Mutations at the interface between an antibody Fv and an acyl carrier protein

A leucine near the start of a helix, set between an aspartate and a glutamate on the protein surface, was the landmark of the site examined here. It belonged to the target, the polyketide-8 synthase acyl carrier protein from Actinomycetes. All structures and binding outcomes described below were computed, and none was measured experimentally.

The target sequence was: MAEITDDIRERVKKIVCDILEVEPAELTETTVYTEEFGADSLAVIEILTALEDTLDVSIDQAEAPRMVSLAGIYDVLAEA

The starting antibody Fv was: VH: EVTLKESGPALVKPTQTLTLTCTFSGFSADTINFRVGWIRQPPGKALEWLANIYDFDFKVYNPSLKNRLTISKDTSKNQVVLTMTNMDPVDTATYYCARIKRRGIAVWGQGTMVTVSS VL: DIQMTQSPSSLSASVGDRVTITCLASEDINKFLAWYQQKPGKAPKLLIYAASNLQSGVPSRFSGSGSGTDYTLTISSLQPEDFATYYCQQERYNSLTFGGGTKVEIK

The two are predicted to dock like this:
């Protein structure tokens, strides 16, 4: 995915908030889920899988350690 | 309103396979954060978690019971099914299904008592 | 697997007493701990989540505290409806673990 549009950012944030069961106001671009909300490795894999399904992209599961914040997700998606 | 209800046999003979069904309402099996689990409680004893099923058919089992448990969901019926093989009298318990949340388990079924006896 | 050690296993108390129940985790669970109340023949009822957050509809006489491995449930002034069994549960990991329970009985 060459560019991350505002539409993509909104869709990503919604998916992450839904899986983590948090309000959008609790989640900034740099919020680290595992530190702030106790998101475990399963939650991160759930987010990865939901993004693949929703955005119709392929994400290497080796990227999961980078996908612990919105900023990390945007970086991974920009490189895909 | 979210509700869950357990159904299955009240009596099972040793070595038989137990099948329990959790029928839920107030949320869909297709939701992105779907999470349902099973917990049991032997009479007069502590709660013991058995298994969870998540979105995208992800599953987690209690490691001590993993080889005996299978959990699945039927999205068309809003049901989760637990199968436990090789039942023994020590497996006599009340079995609960519940909606698993990150902020505690607030919604439980009423539970169903399963007795394992000859 | 995280083990949860709950103490005491039972206690006797009078209406109006302050009651304290402790829960020890075998490793740091970073305040990801819930407390439940259970009465005979009923499903557990959530009281406290994330160590100290009161669930909606739960009386303010219930409070939770702790961090790391050590957690406490306190009932500031015991009421007749509070005689029950109480359980802690770690919520840090997907493999859920409950404490052994504490039965609070009338003295």
């Amino acid at each position: 995915m060459a560019e991350i549009t505002d539409d993509i950012r909104e869709r990503v944030k919604k998916i992450v908030c839904d899986i983590l069961e948090v309000e959008p106001a609790e989640l900034t671009e740099t919020t680290v889920y595992t530190e702030e909300f106790g998101a475990d490795s399963l939650a991160v894999i759930e987010i990865l899988t939901a993004l693949e399904d929703t955005l119709d992209v392929s994400i290497d599961q080796a990227e999961a350690p980078r996908m612990v914040s919105l900023a990390g997700i945007y970086d991974v998606l920009a490189e895909a | 309103e979210v509700t869950l209800k357990e159904s299955g046999p009240a009596l099972v003979k040793p070595t038989q396979t137990l099948t329990l069904t959790c029928t839920f309402s107030g949320f869909s099996a297709d939701t992105i954060n779907f999470r349902v689990g099973w917990i049991r409680q032997p009479p007069g004893k502590a709660l013991e978690w058995l298994a969870n099923i998540y979105d995208f058919d992800f599953k987690v089992y209690n490691p001590s019971l993993k080889n005996r448990l299978t959990i699945s969901k039927d999205t068309s019926k809003n049901q989760v099914v637990l199968t436990m093989t090789n039942m023994d009298p020590v497996d006599t318990a009340t079995y609960y299904c519940a909606r698993i949340k990150r902020r505690g388990i607030a919604v439980w079924g009423q539970g169903t008592m399963v007795t394992v006896s000859s | 697997d995280i083990q949860m050690t709950q103490s005491p296993s039972s206690l006797s108390a009078s209406v109006g007493d302050r009651v304290t129940i402790t829960c020890l985790a075998s490793e740091d669970i970073n305040k990801f701990l819930a407390w439940y109340q259970q009465k005979p023949g009923k499903a557990p009822k959530l009281l406290i989540y994330a160590a100290s957050n009161l669930q909606s509809g739960v009386p303010s006489r219930f409070s939770g505290s702790g961090s790391g491995t050590d957690y406490t449930l306190t009932i500031s002034s015991l009421q007749p409806e509070d005689f029950a069994t109480y359980y802690c549960q770690q919520e840090r990991y997907n493999s859920l673990t409950f404490g052994g329970g504490t039965k609070v009985e009338i003295k």

Binder residues carry the prefix H: or L: for the heavy or light chain and are numbered sequentially along each chain, without an antibody numbering scheme. Target residues have no prefix. The site combined helical residues, including I19, L42, E46, T49 and D53, with loop residues around E21 and from F37 to D40. Each mutant was compared with its parent, meaning the best design up to that point.

Following L:F32I, the Fv was predicted to bind the target more weakly. In the parent, this CDR-L1 phenylalanine lay against F37 and G38, whereas the mutant could not be placed reliably on the target. A flat ring may cover that stretch of loop better than a branched aliphatic side chain, and L:F32 was retained.

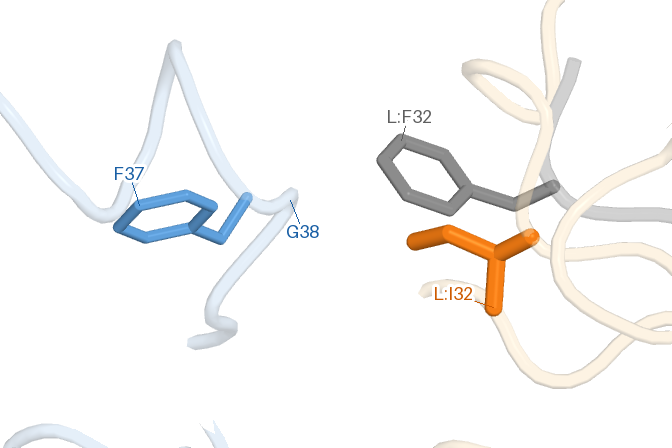
The L:F32I mutation, with the old side chain in gray, the new one in orange, and target residues F37 and G38 in blue. Only one of the repeated predictions is pictured each time, with dashes for its possible hydrogen bonds; the text goes by what most predictions agree on, which may be fewer bonds.

Introduced into CDR-H3, H:R103Y compromised the predicted affinity. The arginine had formed a salt bridge with E26, which a neutral tyrosine cannot reproduce. Loss of that charge pair was a plausible cause, although the position of the mutant was too uncertain for new contacts to be assigned.

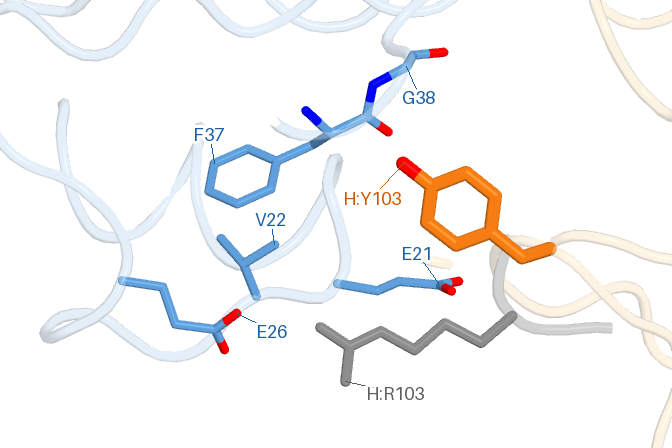
H:R103Y superimposed on the parent's pose, near target residues E21, V22, E26, F37 and G38.

With H:Y54T in place, modelled binding fell sharply. The CDR-H2 tyrosine had rested on L42, and no dependable model of the complex emerged with threonine. Threonine keeps a hydroxyl but is much shorter, so it probably could not cover the leucine as the ring had.

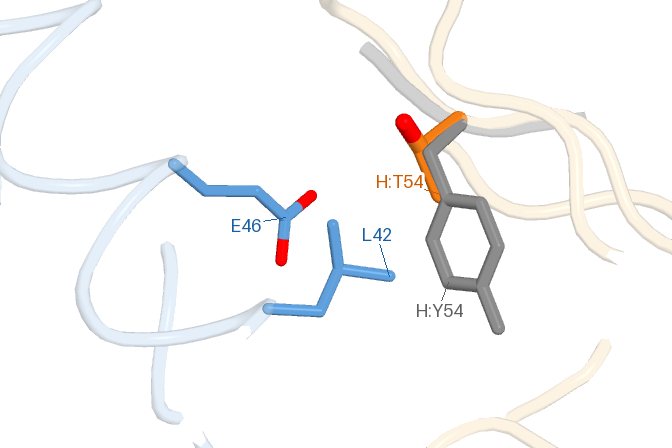
H:Y54T laid onto the parent's pose, with target residues L42 and E46.

Once H:Y54L was introduced, the Fv became a much weaker binder by prediction, again without a well-defined binding geometry. Leucine might seem a natural partner for L42, but hydrophobicity alone was apparently insufficient. Together, the two mutants suggested a need for the reach or flat shape of the ring, and H:Y54 stayed.

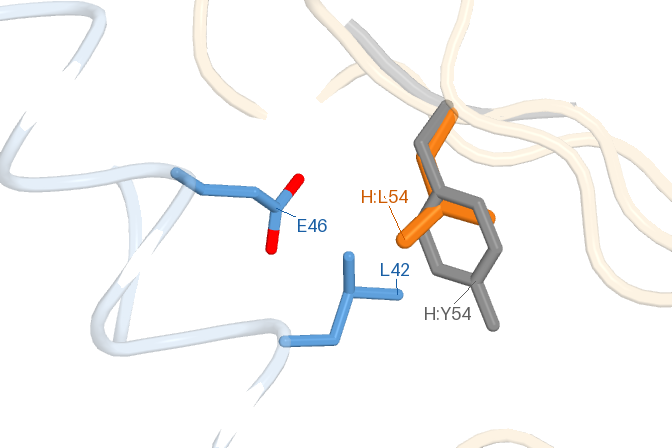
H:Y54L overlaid on the parent's pose, beside target residues L42 and E46.

The H:F58I mutant was expected to keep roughly the affinity of the parent. The CDR-H2 phenylalanine had spanned L42, I45, E46 and T49, of which isoleucine reached only E46 and T49. However, H:V60 now met L42 and H:Y54 settled against E46, which may have compensated for the smaller side chain. The mutation was not carried forward.

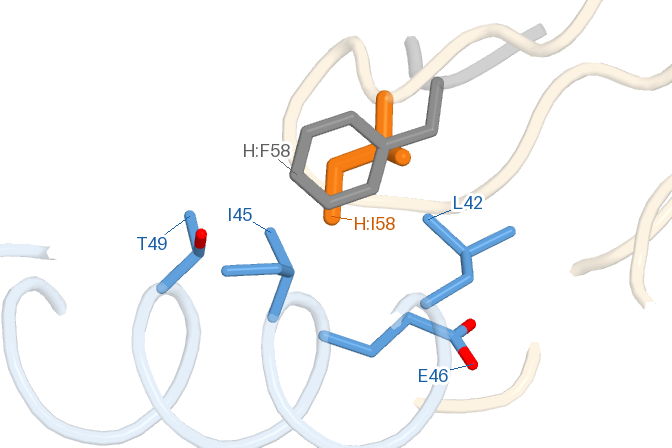
H:F58I with target residues L42, I45, E46 and T49.

The modelled complex between the target and the Fv bearing L:R92Y was likely no tighter or looser than that of the parent. This CDR-L3 arginine had only grazed G38 and D40, while tyrosine lay against G38. A loosely engaged charge thus seemed to be exchangeable for modest packing, and the parent was kept.

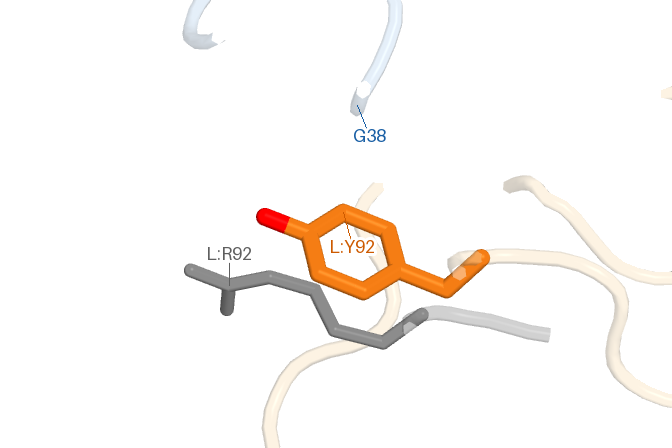
L:R92Y beside target residue G38.

Following H:R35N, the Fv was computed to bind far more weakly. From CDR-H1, the arginine had donated a hydrogen bond to the backbone of I19 and formed a salt bridge with E46. The mutant gave no trustworthy pose, but asparagine is short and uncharged and presumably could not link these two parts of the target.

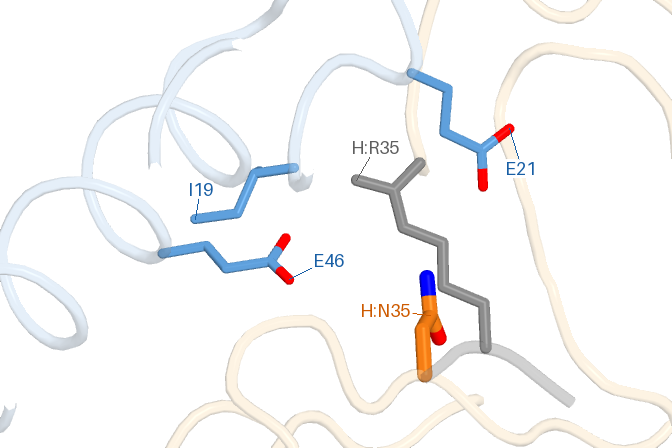
H:R35N with target residues I19, E21 and E46.

Introduced into CDR-H2, H:F56Y improved the predicted affinity. Tyrosine preserved the contacts of the phenylalanine ring with T49, A50 and D53, and added a hydrogen bond to D53. In this background, the hydroxyl may have helped by giving the carboxylate a partner at no cost in packing. The mutant became the new parent.

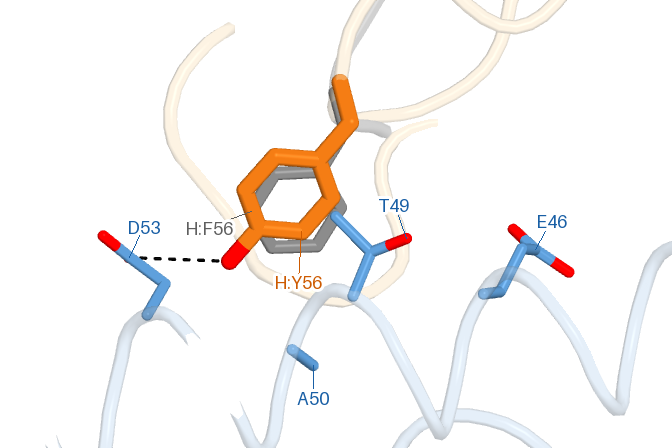
H:F56Y among target residues E46, T49, A50 and D53.

With H:K101N in place, predicted binding fell steeply. The CDR-H3 lysine had lain along E21 and paired with its charge, and the asparagine mutant could not be positioned with any certainty. Because length and positive charge were removed together, their contributions could not be separated. The lysine was retained.

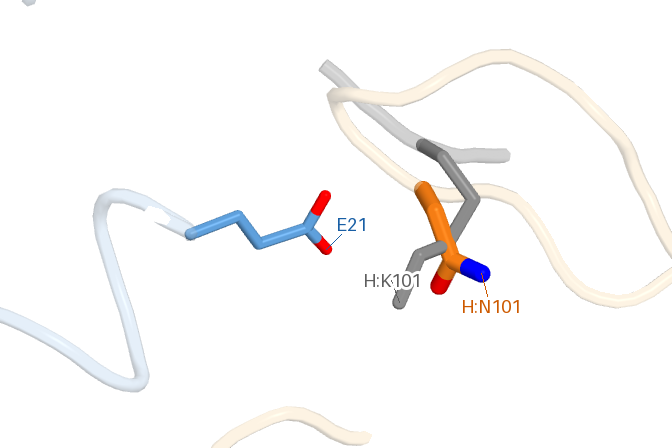
H:K101N next to target residue E21.

Once L:N94S was introduced, the Fv became a tighter binder in the model. The CDR-L3 asparagine had hydrogen-bonded to D40 and touched L42. Serine did both and also bonded to D40 through its own backbone, perhaps because a smaller side chain let the loop approach more closely. Elsewhere, H:Y54 gained contact with E46, and H:R103 lost a hydrogen bond to the backbone of E21. The mutation was carried forward alongside H:F56Y.

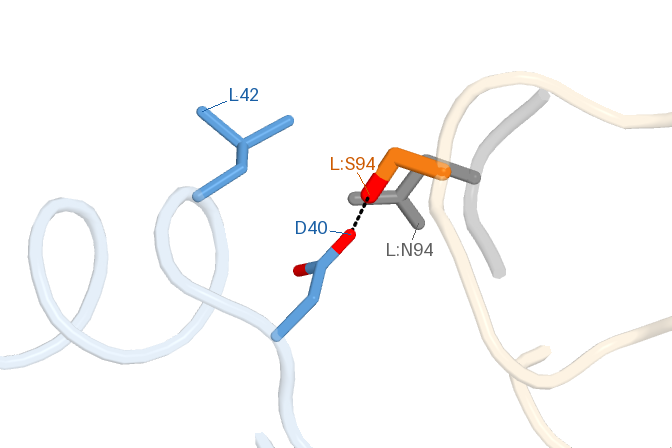
L:N94S with target residues D40 and L42.

The H:Y56V mutant was predicted to lose a great deal of affinity. Valine touched only T49, giving up the packing against A50 and D53 as well as the hydrogen bond to D53. Nearby, H:V60 came into contact with L42 as H:F58 left it. The small side chain apparently left too much of this helix uncovered, and the parent stood.

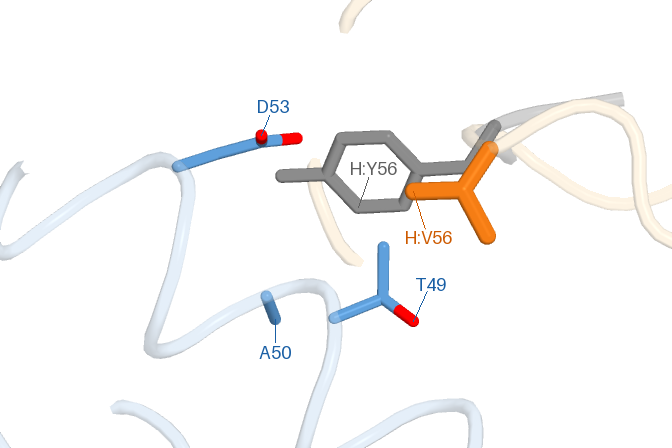
H:Y56V with target residues T49, A50 and D53.

The complex formed with the Fv bearing H:D55R was predicted to be far tighter than that of the parent. The CDR-H2 aspartate had made no persistent contact with the target, whereas arginine formed a salt bridge with D53. Reversing the charge probably both added an attraction and relieved repulsion from an acidic surface. The gain came even though H:K101 lost its salt bridge with E21, and this mutant became the parent.

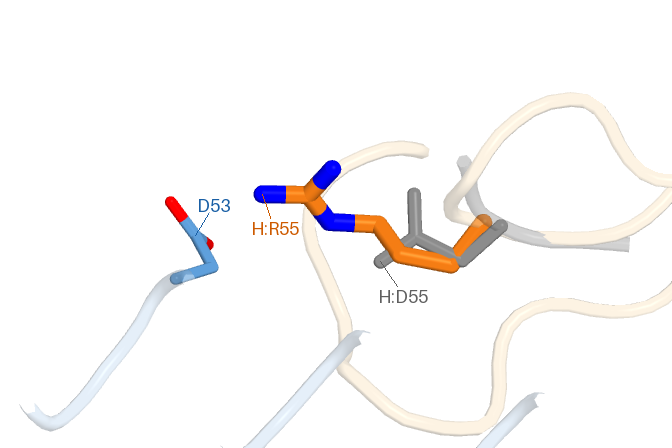
H:D55R beside target residue D53.

Following H:R35Y, the Fv was expected to bind much more weakly. In this parent, the arginine bonded to the backbone of I19 and paired with both E21 and E46. Tyrosine engaged only E46, through packing and a hydrogen bond. H:R102 took up the interactions with the I19 backbone and the E46 charge, but gave up its own hydrogen bonds to the backbones of F37 and G38. As with asparagine, a neutral residue seemed a poor substitute between two glutamates, and H:R35 remained.

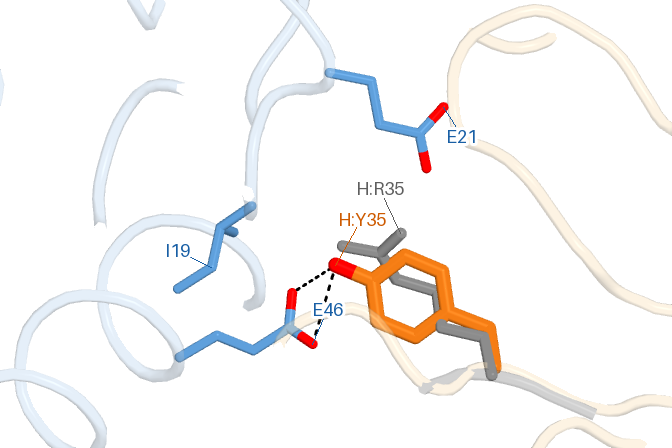
H:R35Y among target residues I19, E21 and E46.

Introduced into the same parent, H:Y54N lowered the computed affinity. The tyrosine had by now packed against both L42 and E46, and asparagine replaced these contacts with a hydrogen bond to E46. The hydrogen bonds from H:R35 to the I19 backbone and from H:Y56 to D53 also disappeared. The ring may therefore have supported its neighbours as well as covering L42, and it was kept.

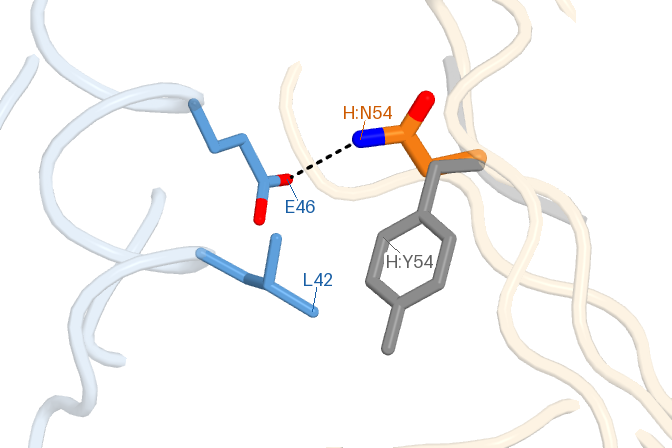
H:Y54N with target residues L42 and E46.

With H:Y56F in place, predicted binding stayed about level. Phenylalanine still covered T49, A50 and D53, losing only the hydrogen bond to D53. The hydroxyl had been favourable earlier, so its value appeared to depend on context, possibly because H:R55 now supplied D53 with a partner. The reversion offered no advantage and was not adopted.

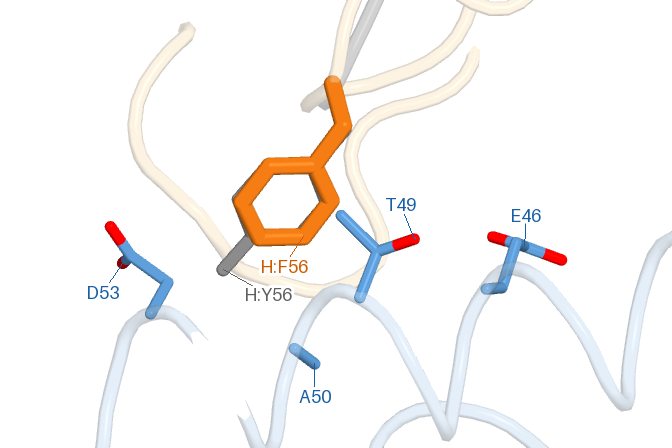
H:Y56F with target residues E46, T49, A50 and D53.

Once H:K101R was introduced, the Fv was modelled as neither a tighter nor a weaker binder. The lysine in this parent lay against E21 without a salt bridge, and arginine kept that contact while restoring the bridge. Taken with the asparagine result, this suggested that a long, positive side chain mattered more than the particular ion pair. The parent was unchanged.

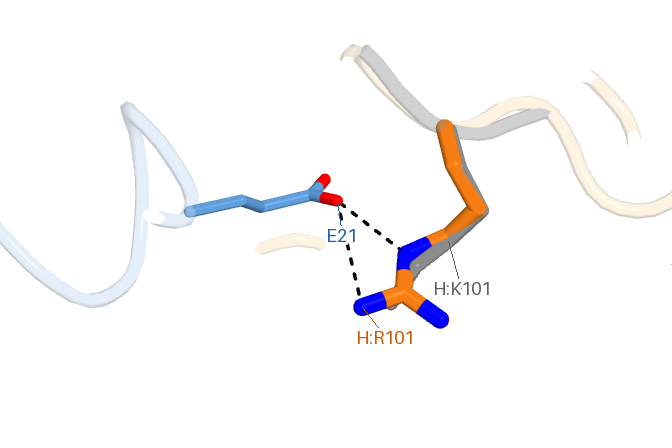
H:K101R beside target residue E21.

The best design of the series carried H:D55R, H:F56Y and L:N94S. It was predicted to bind far more strongly than the starting Fv, and its interface was modelled with confidence.

Its sequence was: VH: EVTLKESGPALVKPTQTLTLTCTFSGFSADTINFRVGWIRQPPGKALEWLANIYRYDFKVYNPSLKNRLTISKDTSKNQVVLTMTNMDPVDTATYYCARIKRRGIAVWGQGTMVTVSS VL: DIQMTQSPSSLSASVGDRVTITCLASEDINKFLAWYQQKPGKAPKLLIYAASNLQSGVPSRFSGSGSGTDYTLTISSLQPEDFATYYCQQERYSSLTFGGGTKVEIK

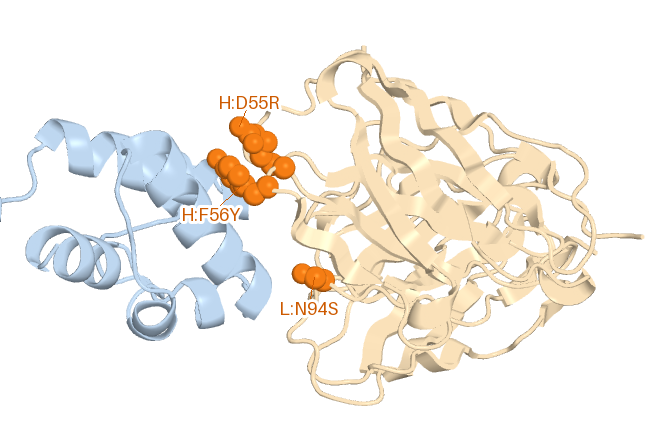
The whole final complex, with the target in pale blue, the binder in pale orange, and the side chains that differ from the start as orange spheres.

Overall, the predictions favoured a binder that met the acidic residues of this target with long, positive side chains. Arginine was preferred at H:35, where it joined E21, E46 and the I19 backbone, at H:55 opposite D53, and at H:103 opposite E26. Either lysine or arginine served at H:101 against E21. H:I32, in contact with I15, D18, I19 and A50, and H:R102, bonded to both target loops, also formed part of the modelled interface, although neither was varied.

Among these charges, the predictions favoured aromatic rings: tyrosine at H:54 over L42 and E46, tyrosine or, with H:R55 present, phenylalanine at H:56 over T49, A50 and D53, and phenylalanine at L:32 against F37 and G38. A small hydrogen-bonding serine suited L:94 next to D40, while H:58 tolerated isoleucine and L:92 tolerated tyrosine. The features to avoid, according to the models, were neutral replacements at H:35, H:101 or H:103, an aspartate at H:55, and smaller, non-aromatic side chains at H:54, H:56 or L:32.